The target is an acetyl xylan esterase from Actinomycetes, possibly just one domain of it: MSDAVIGKLADWIKEKNPEILELPEDLDIVETRTVTSLQFVEFLLYIEELRGSPIPADAMEIDSFRTLRSIADRHFAPTLATGE

The starting binder is a nanobody of 120 residues: EVQLVESGGGLVQPGGSLTLSCAASGSISRILSMAWYRQAPGKKRELVAEINIFGLIDYMDSVKGRFTISRDNAKNSVYLQMNSLRAEDTAVYYCAARDRPGIGSIMEHWGQGTLVTVSS

Structure prediction before any mutation:
Amino acid sequence: MSDAVIGKLADWIKEKNPEILELPEDLDIVETRTVTSLQFVEFLLYIEELRGSPIPADAMEIDSFRTLRSIADRHFAPTLATGE
Amino acid sequence: EVQLVESGGGLVQPGGSLTLSCAASGSISRILSMAWYRQAPGKKRELVAEINIFGLIDYMDSVKGRFTISRDNAKNSVYLQMNSLRAEDTAVYYCAARDRPGIGSIMEHWGQGTLVTVSS
Repeated sequence: MSDAVIGKLADWIKEKNPEILELPEDLDIVETRTVTSLQFVEFLLYIEELRGSPIPADAMEIDSFRTLRSIADRHFAPTLATGE
Repeated sequence: EVQLVESGGGLVQPGGSLTLSCAASGSISRILSMAWYRQAPGKKRELVAEINIFGLIDYMDSVKGRFTISRDNAKNSVYLQMNSLRAEDTAVYYCAARDRPGIGSIMEHWGQGTLVTVSS
């Protein structure tokens, strides 16, 4: 259910960093320095575009952005499209 | 409107230290990052150090271990501690801030610059 969001997030990072061929959803992109400080800011803007809404200030904590999985789970609440 | 004011530049001998300060003021939405750039005469402006809203930091290679960027969120300020200064660090240093006025947009703000001269 989060797989579509995770795919879009991974594609964005790989577009900015063409040397990255595989980006596991549980990779800590902060610890591994997968993106630069500026790229991380641009990534946040992309995440908000995907959400269609700003990330609330109380949700802007680094641990929720460490992996693509945590981003999808914490910032793209699974309002499952059960009816499609 | 956001205004950035740099201070702390000056003349210093090689091996010396300086601390640059930059304070952001005005109609600030949410500063996503602050950075120091420098430009020596006849050269392109280059990123020296950047710190984002989460405290994640990048340095250019030639300053790693010598310069330290830090910030004070309460004052909307960023600092650059420059140690072990070399003649090649001579440049005008500019503060930049990246602000988000709306979803999916960034606005960059720049200071006027502060001159650092490293000369014996």

The site is largely helical. The target offers nonpolar side chains, including V30, L38, F40, V41, L44, L45, M60, I62 and F65, along with the polar R33, T36, S37 and E48. The binder meets them with its three variable loops, CDR1, CDR2 and CDR3. Residues are numbered sequentially along each chain, not by an antibody scheme.

Every structure here is a computed model, and every effect on binding is predicted from such models rather than measured. Each mutant is compared with the parent sequence, meaning the best design so far.

We begin in CDR3 with S105→T, where the serine only grazes target L45. The complex bearing this mutation is predicted to be no different in strength from that of the parent sequence. Threonine grazes the same leucine, so its extra methyl group probably finds little to do. The serine stays.

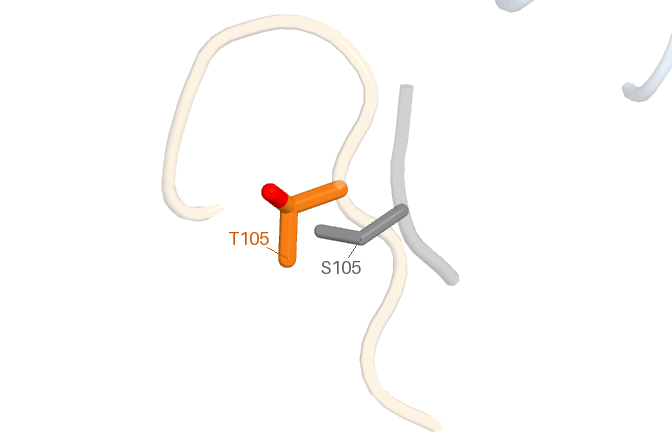
S105→T is shown with the old side chain gray and the new one orange; target residues, blue in other close-ups, are too distant to draw. The close-ups each come from a single predicted structure, whose polar contacts are dashed; some don't hold up in repeat predictions, and the text doesn't count them.

F54→H replaces a CDR2 phenylalanine that nestles among target F40, L44, M60, E61, I62 and F65. The mutation is a large predicted loss for binding. The mutant cannot be placed reliably on the target, so there are no new contacts to read. A polar ring is plausibly a poor match for such an oily pocket.

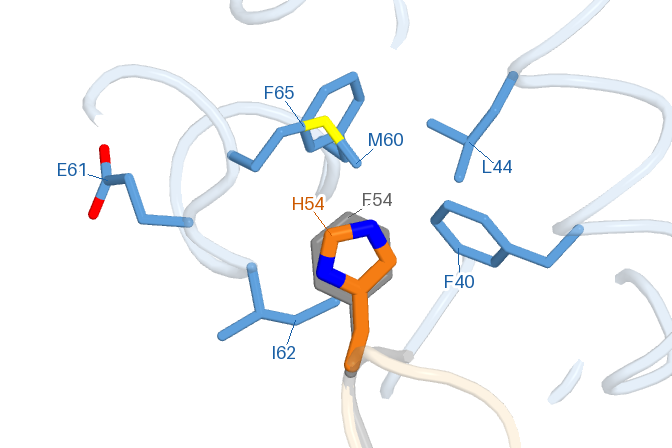
F54→H is overlaid on the parent's pose, with target F40, L44, M60, E61, I62 and F65.

F54→Y keeps the ring that occupies this pocket and adds a hydroxyl. The mutant is expected to engage the target far less tightly than the parent sequence does. Its position on the target is also uncertain. Burying a hydroxyl means stripping away its water and finding room for it, and either cost could be at work.

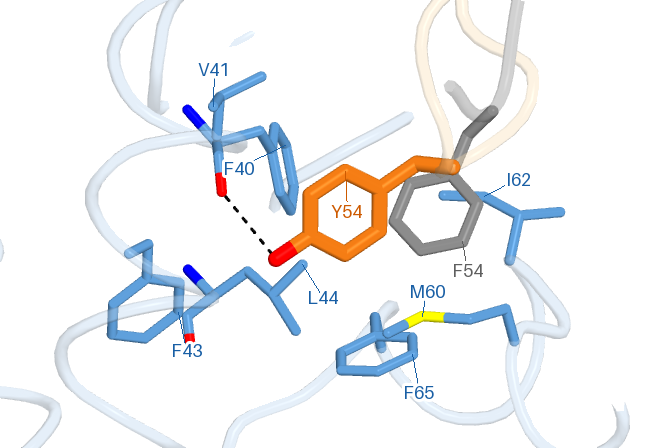
F54→Y is shown among target F40, V41, F43, L44, M60, I62 and F65.

In CDR1, L32→F enlarges a leucine that rests against target V41 and L45. The modelled complex is likely much looser than with the parent sequence. No dependable arrangement emerges, so we can only suspect that the rigid ring is too bulky to lie against this helix.

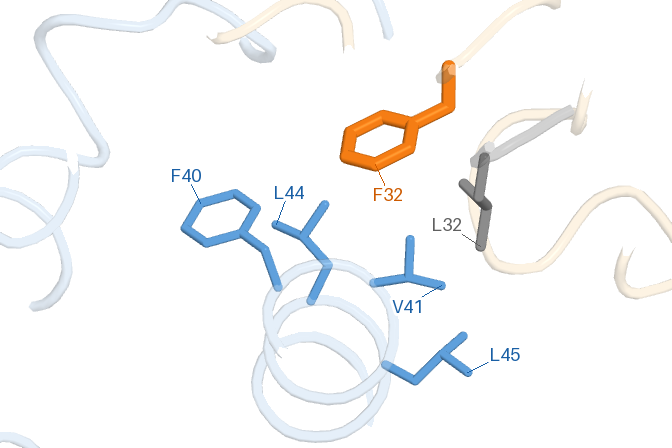
L32→F is shown beside target F40, V41, L44 and L45.

E50→D shortens a CDR2 glutamate that leans on target L38, while keeping its charge. This is a predicted gain for binding. The aspartate forms a hydrogen bond with target S37, suggesting that the shorter chain positions its carboxylate better. The gain comes although binder R30 loses a salt bridge to target E48 and binder I53 loses contact with target M60. D50 joins the parent sequence.

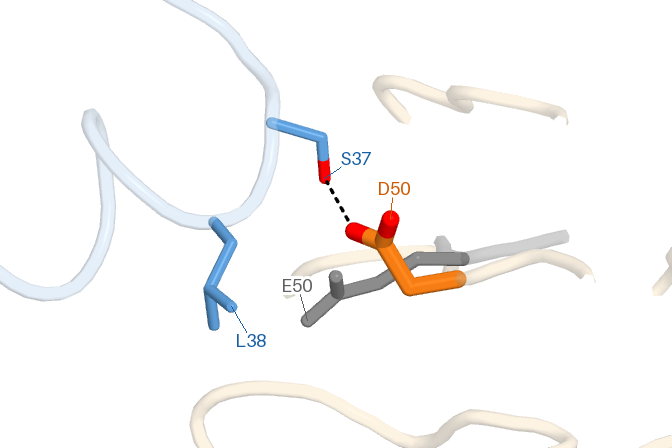
E50→D is shown with target S37 and L38.

With D50 in place, F54→H is tried again, the phenylalanine still sitting in the pocket around target F40 and M60. The mutant is predicted to hold the target far less tightly than the parent sequence does. This time we can inspect the contacts: histidine touches target F40, M60, I62 and F65 and hydrogen-bonds to the M60 backbone, but leaves L44 and E61. Elsewhere some packing is lost, while binder R30 and R98 gain salt bridges. New polar bonds apparently cannot repay the cost of a polar ring in this pocket.

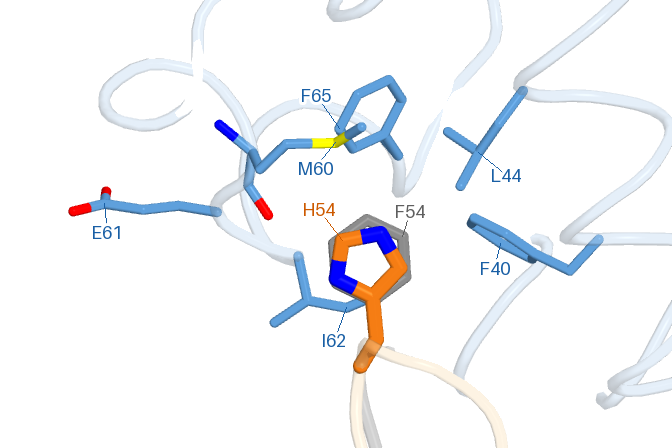
F54→H in the D50 background is shown with target F40, L44, M60, E61, I62 and F65.

F54→L trades the same pocket-filling ring for a smaller, branched hydrocarbon. The resulting complex is predicted to be tighter than with the parent sequence. Leucine keeps the contacts with target F40, L44, M60, I62 and F65 and drops the one with E61, while binder R98 leaves target L38. The pocket seems to need nonpolar character rather than a ring, and leucine may fit it more comfortably. L54 is carried forward.

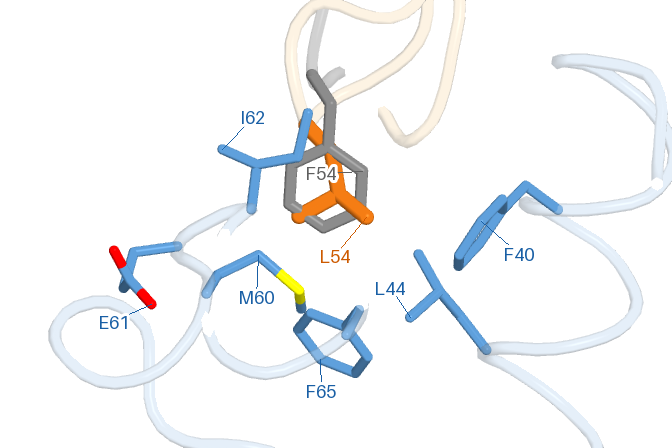
F54→L is shown among target F40, L44, M60, E61, I62 and F65.

R100→Y alters a CDR3 arginine that lies against target L45 and E48 and forms a salt bridge with the latter. The mutation is computed to be binding-neutral. Tyrosine retains only the L45 contact, but binder R30 now pairs with target E48, which may compensate. The parent sequence keeps R100.

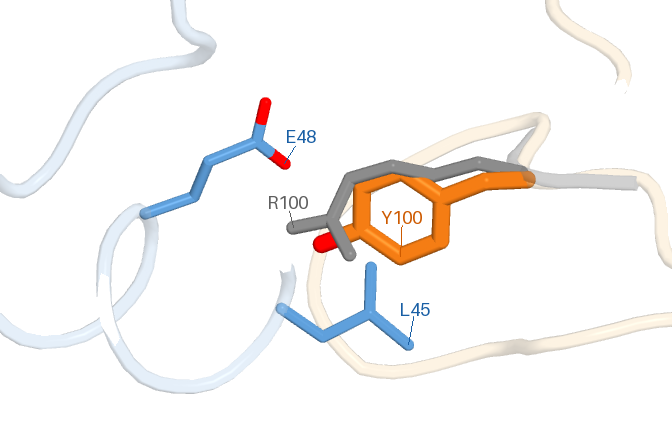
R100→Y is shown beside target L45 and E48.

N52→G removes the side chain of a CDR2 asparagine that hydrogen-bonds to the backbone of target S37 and touches V41. The mutant is expected to engage the target less tightly than the parent sequence does. Glycine only skims those residues, and binder L47, L54 and R100 each lose some packing, despite new contacts at binder R30 and L56. The asparagine probably both grips the target and helps seat its neighbours.

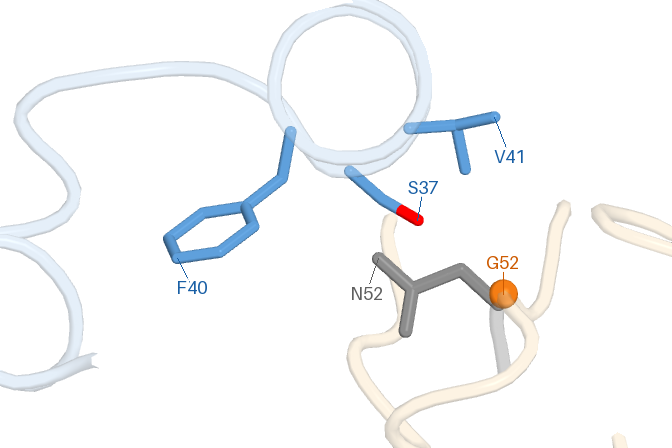
N52→G is shown with target S37, F40 and V41.

D58→R reverses the charge of a CDR2 aspartate that forms a salt bridge with target R33, sits against T36 and S37, and hydrogen-bonds to the S37 backbone. The predicted complex is far looser than with the parent sequence. Arginine merely brushes target S37 and L38, and binder L47, D50 and L56 lose contacts too. A long, positive side chain near target R33 probably cannot reproduce this compact polar network.

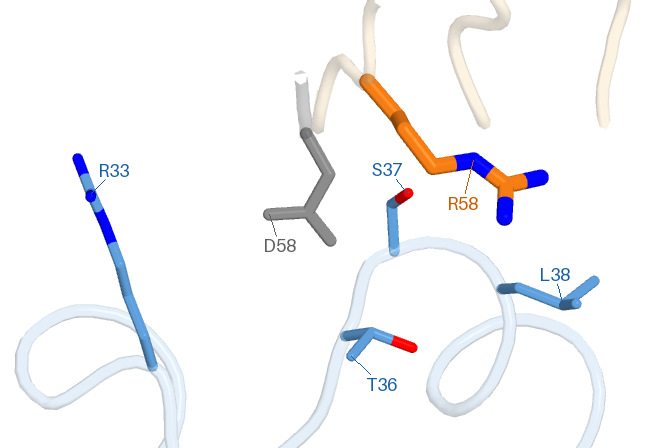
D58→R is shown with target R33, T36, S37 and L38.

L56→F puts a ring in place of the CDR2 leucine that meets target V30, F40 and I62. In the model, this is a large loss for binding. Phenylalanine still reaches target V30 and F40 and adds contact with S37, including a backbone hydrogen bond, but it loses I62. Binder N52 also parts from target V41. As both side chains are nonpolar, shape is the likely problem.

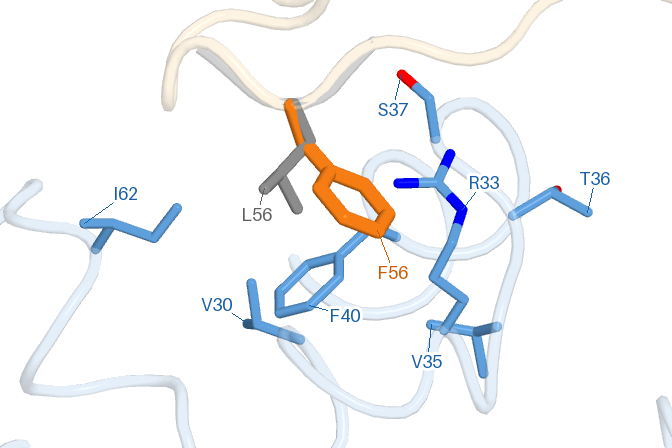
L56→F is shown with target residues including V30, S37, F40 and I62.

D50→G strips away the carboxylate side chain that hydrogen-bonds to target S37 and, in the current parent sequence, also touches L38. This binder is predicted to engage the target less tightly than its parent. Glycine hardly reaches target S37, and the return of the bridge from binder R30 to target E48 does not rescue it. The aspartate's own contacts therefore seem to matter, beyond its being smaller than glutamate.

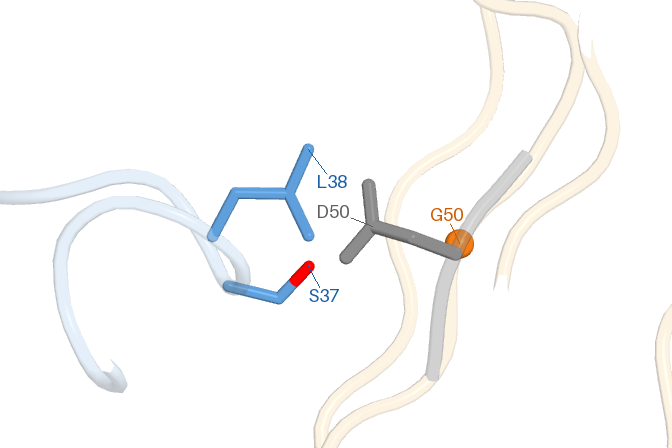
D50→G is shown beside target S37 and L38.

D58→N keeps the shape but removes the charge of the aspartate that contacts target R33, T36 and S37. The modelled complex is likely as tight as with the parent sequence. Asparagine hydrogen-bonds to target R33 and S37, and preserves the T36 contact and the bond to the S37 backbone. Set beside the arginine mutant, this suggests that size and hydrogen bonding count for more here than negative charge. D58 stays.

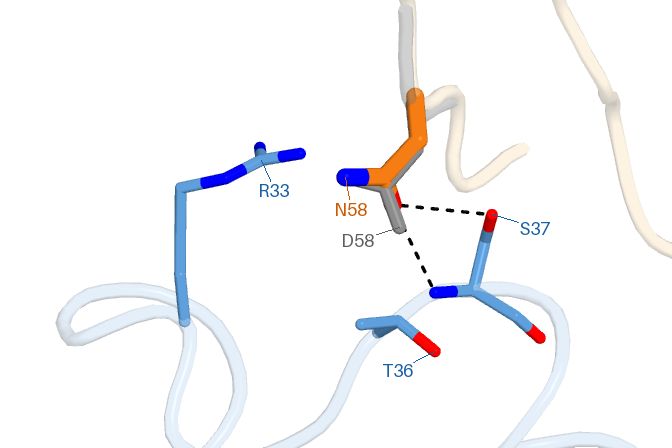
D58→N is shown with target R33, T36 and S37.

L54→Y replaces the leucine now lodged among target F40, L44, M60, I62 and F65. It is a large computed loss for binding. Tyrosine hydrogen-bonds to the backbone of target M60 but misses F65, and among other shifts binder L56 loses target I62. As with histidine, a hydrogen bond appears too little to make a polar group welcome here.

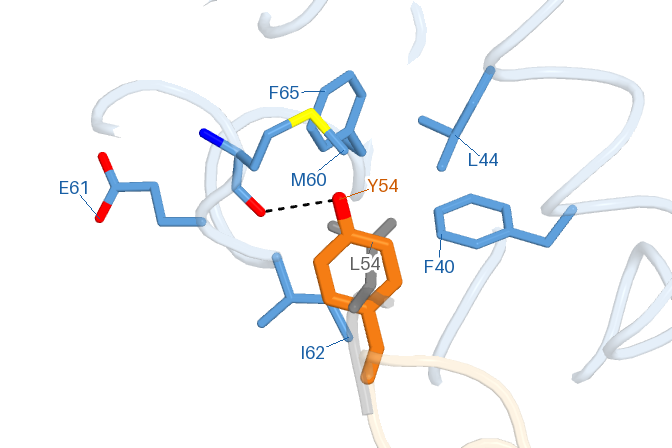
L54→Y is shown among target F40, L44, M60, E61, I62 and F65.

N52→R introduces a long, charged side chain where asparagine meets target V41 and the backbone of S37. The mutant is expected to bind far less tightly than the parent sequence does. Its placement is too uncertain to yield contacts. Since glycine also fares poorly, the position probably calls for a compact hydrogen-bonding group, and arginine may simply not fit.

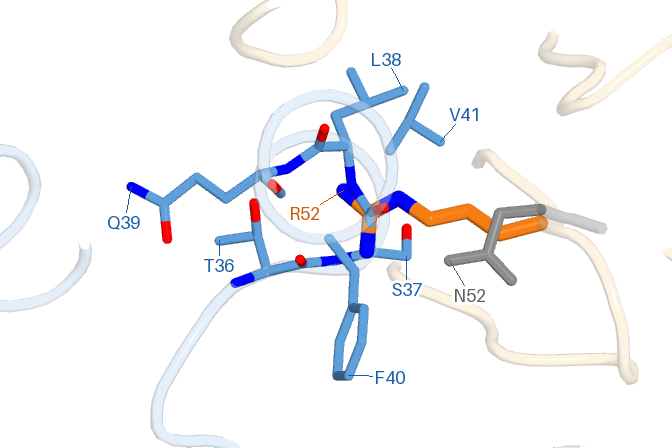
N52→R is overlaid on the parent's pose, with target T36, S37, L38, Q39, F40 and V41.

In CDR3, I106→F enlarges an isoleucine that rests on target L45. The complex is predicted to be tighter than with the parent sequence. Yet the phenylalanine makes no consistent contact with the target. Binder R30 regains its bridge to target E48, but that bridge also appears in neutral and poorer mutants, so the contacts do not explain the gain. F106 enters the parent sequence.

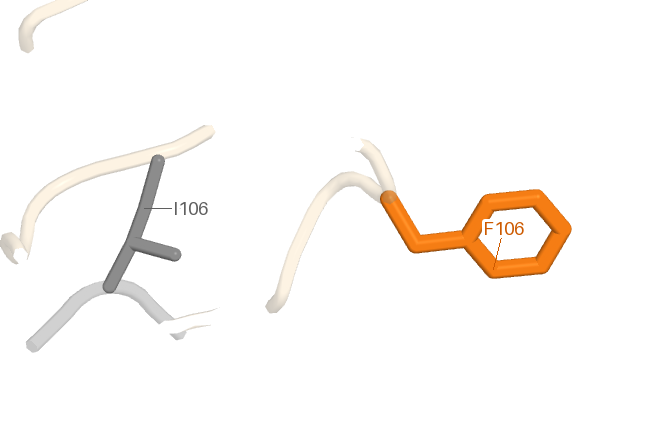
I106→F is shown with the earlier binder overlaid on the new pose and no target residue near enough to draw.

S105→G trims the neighbouring serine, which now just brushes target E42. The mutation is predicted to be binding-neutral and is not kept. Glycine makes only glancing contact with target L45. Together with the threonine mutant, this suggests that a small side chain here contributes little.

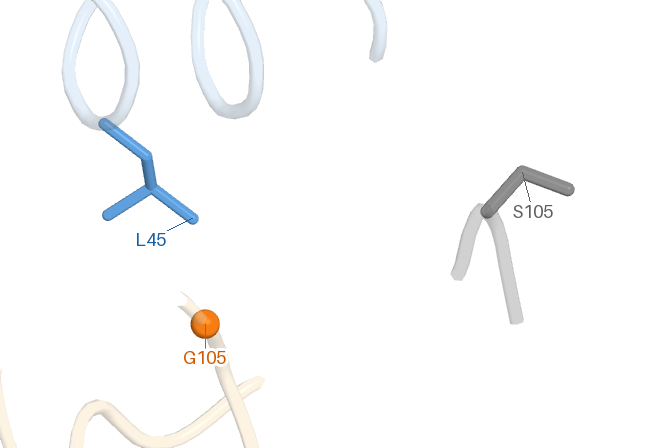
S105→G is shown near target L45, with the earlier binder overlaid on the new pose.

I57→L moves the branch point of a CDR2 residue in faint contact with target R33 and S37. The mutant is expected to engage the target about as tightly as the parent sequence does. Leucine's contacts are equally faint, which probably explains the indifference. I57 stays.

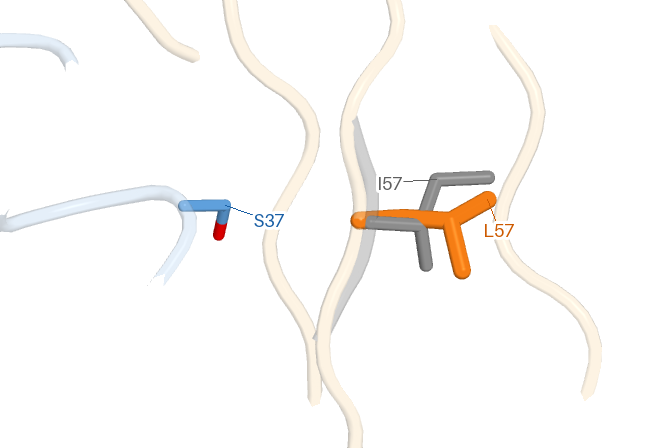
I57→L is shown beside target S37.

S33→A removes the hydroxyl from a binder CDR1 serine that lightly touches target L38 and V41. The computed complex is likely no tighter or looser than with the parent sequence. Alanine touches both just as lightly, and binder M107 picks up a contact with target L38. The hydroxyl seems dispensable, but the mutation is not adopted.

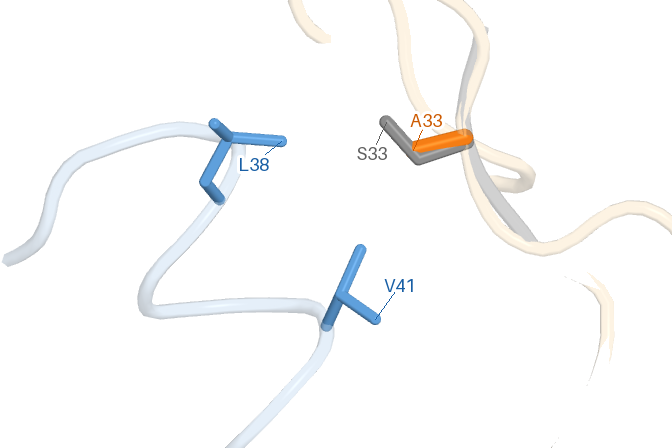
S33→A is shown with target L38 and V41.

The best design overall carries E50→D/F54→L/I106→F and is predicted to bind far more tightly than the starting binder: EVQLVESGGGLVQPGGSLTLSCAASGSISRILSMAWYRQAPGKKRELVADINILGLIDYMDSVKGRFTISRDNAKNSVYLQMNSLRAEDTAVYYCAARDRPGIGSFMEHWGQGTLVTVSS

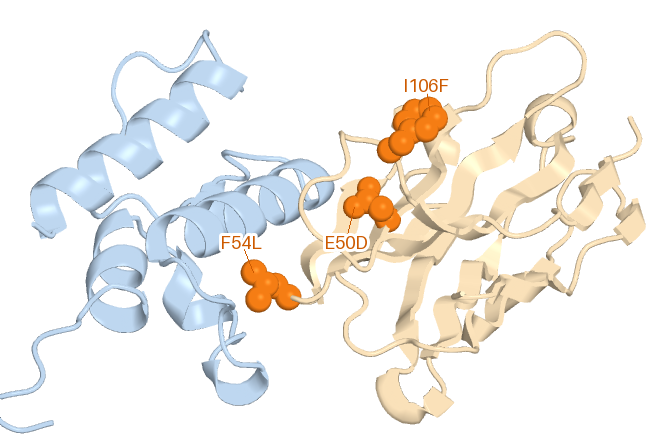
The final complex shows the target in pale blue and the binder in pale orange, with side chains that differ from the start as orange spheres.

The predictions favor a binder whose CDR2 combines a nonpolar anchor with a polar network. For the anchor, they favor leucine at binder position 54, in the pocket of target F40, L44, M60, I62 and F65, and leucine at 56, against target V30, F40 and I62. For the network, they favor short hydrogen-bonding side chains around target S37: aspartate at binder position 50, asparagine at 52, and aspartate or asparagine at 58, which also reaches target R33.

Outside CDR2, the predictions favor keeping binder L32 against target V41 and L45, and they prefer phenylalanine to isoleucine at 106 for reasons that remain unclear. Binder positions 33, 57, 100 and 105 tolerate the changes tried. What the predictions discourage is a polar ring at 54, phenylalanine in place of leucine at 32 or 56, glycine at 50 or 52, and arginine at 52 or 58. On this target, an added salt bridge elsewhere is not expected to make up for a poor fit in the pocket or around S37.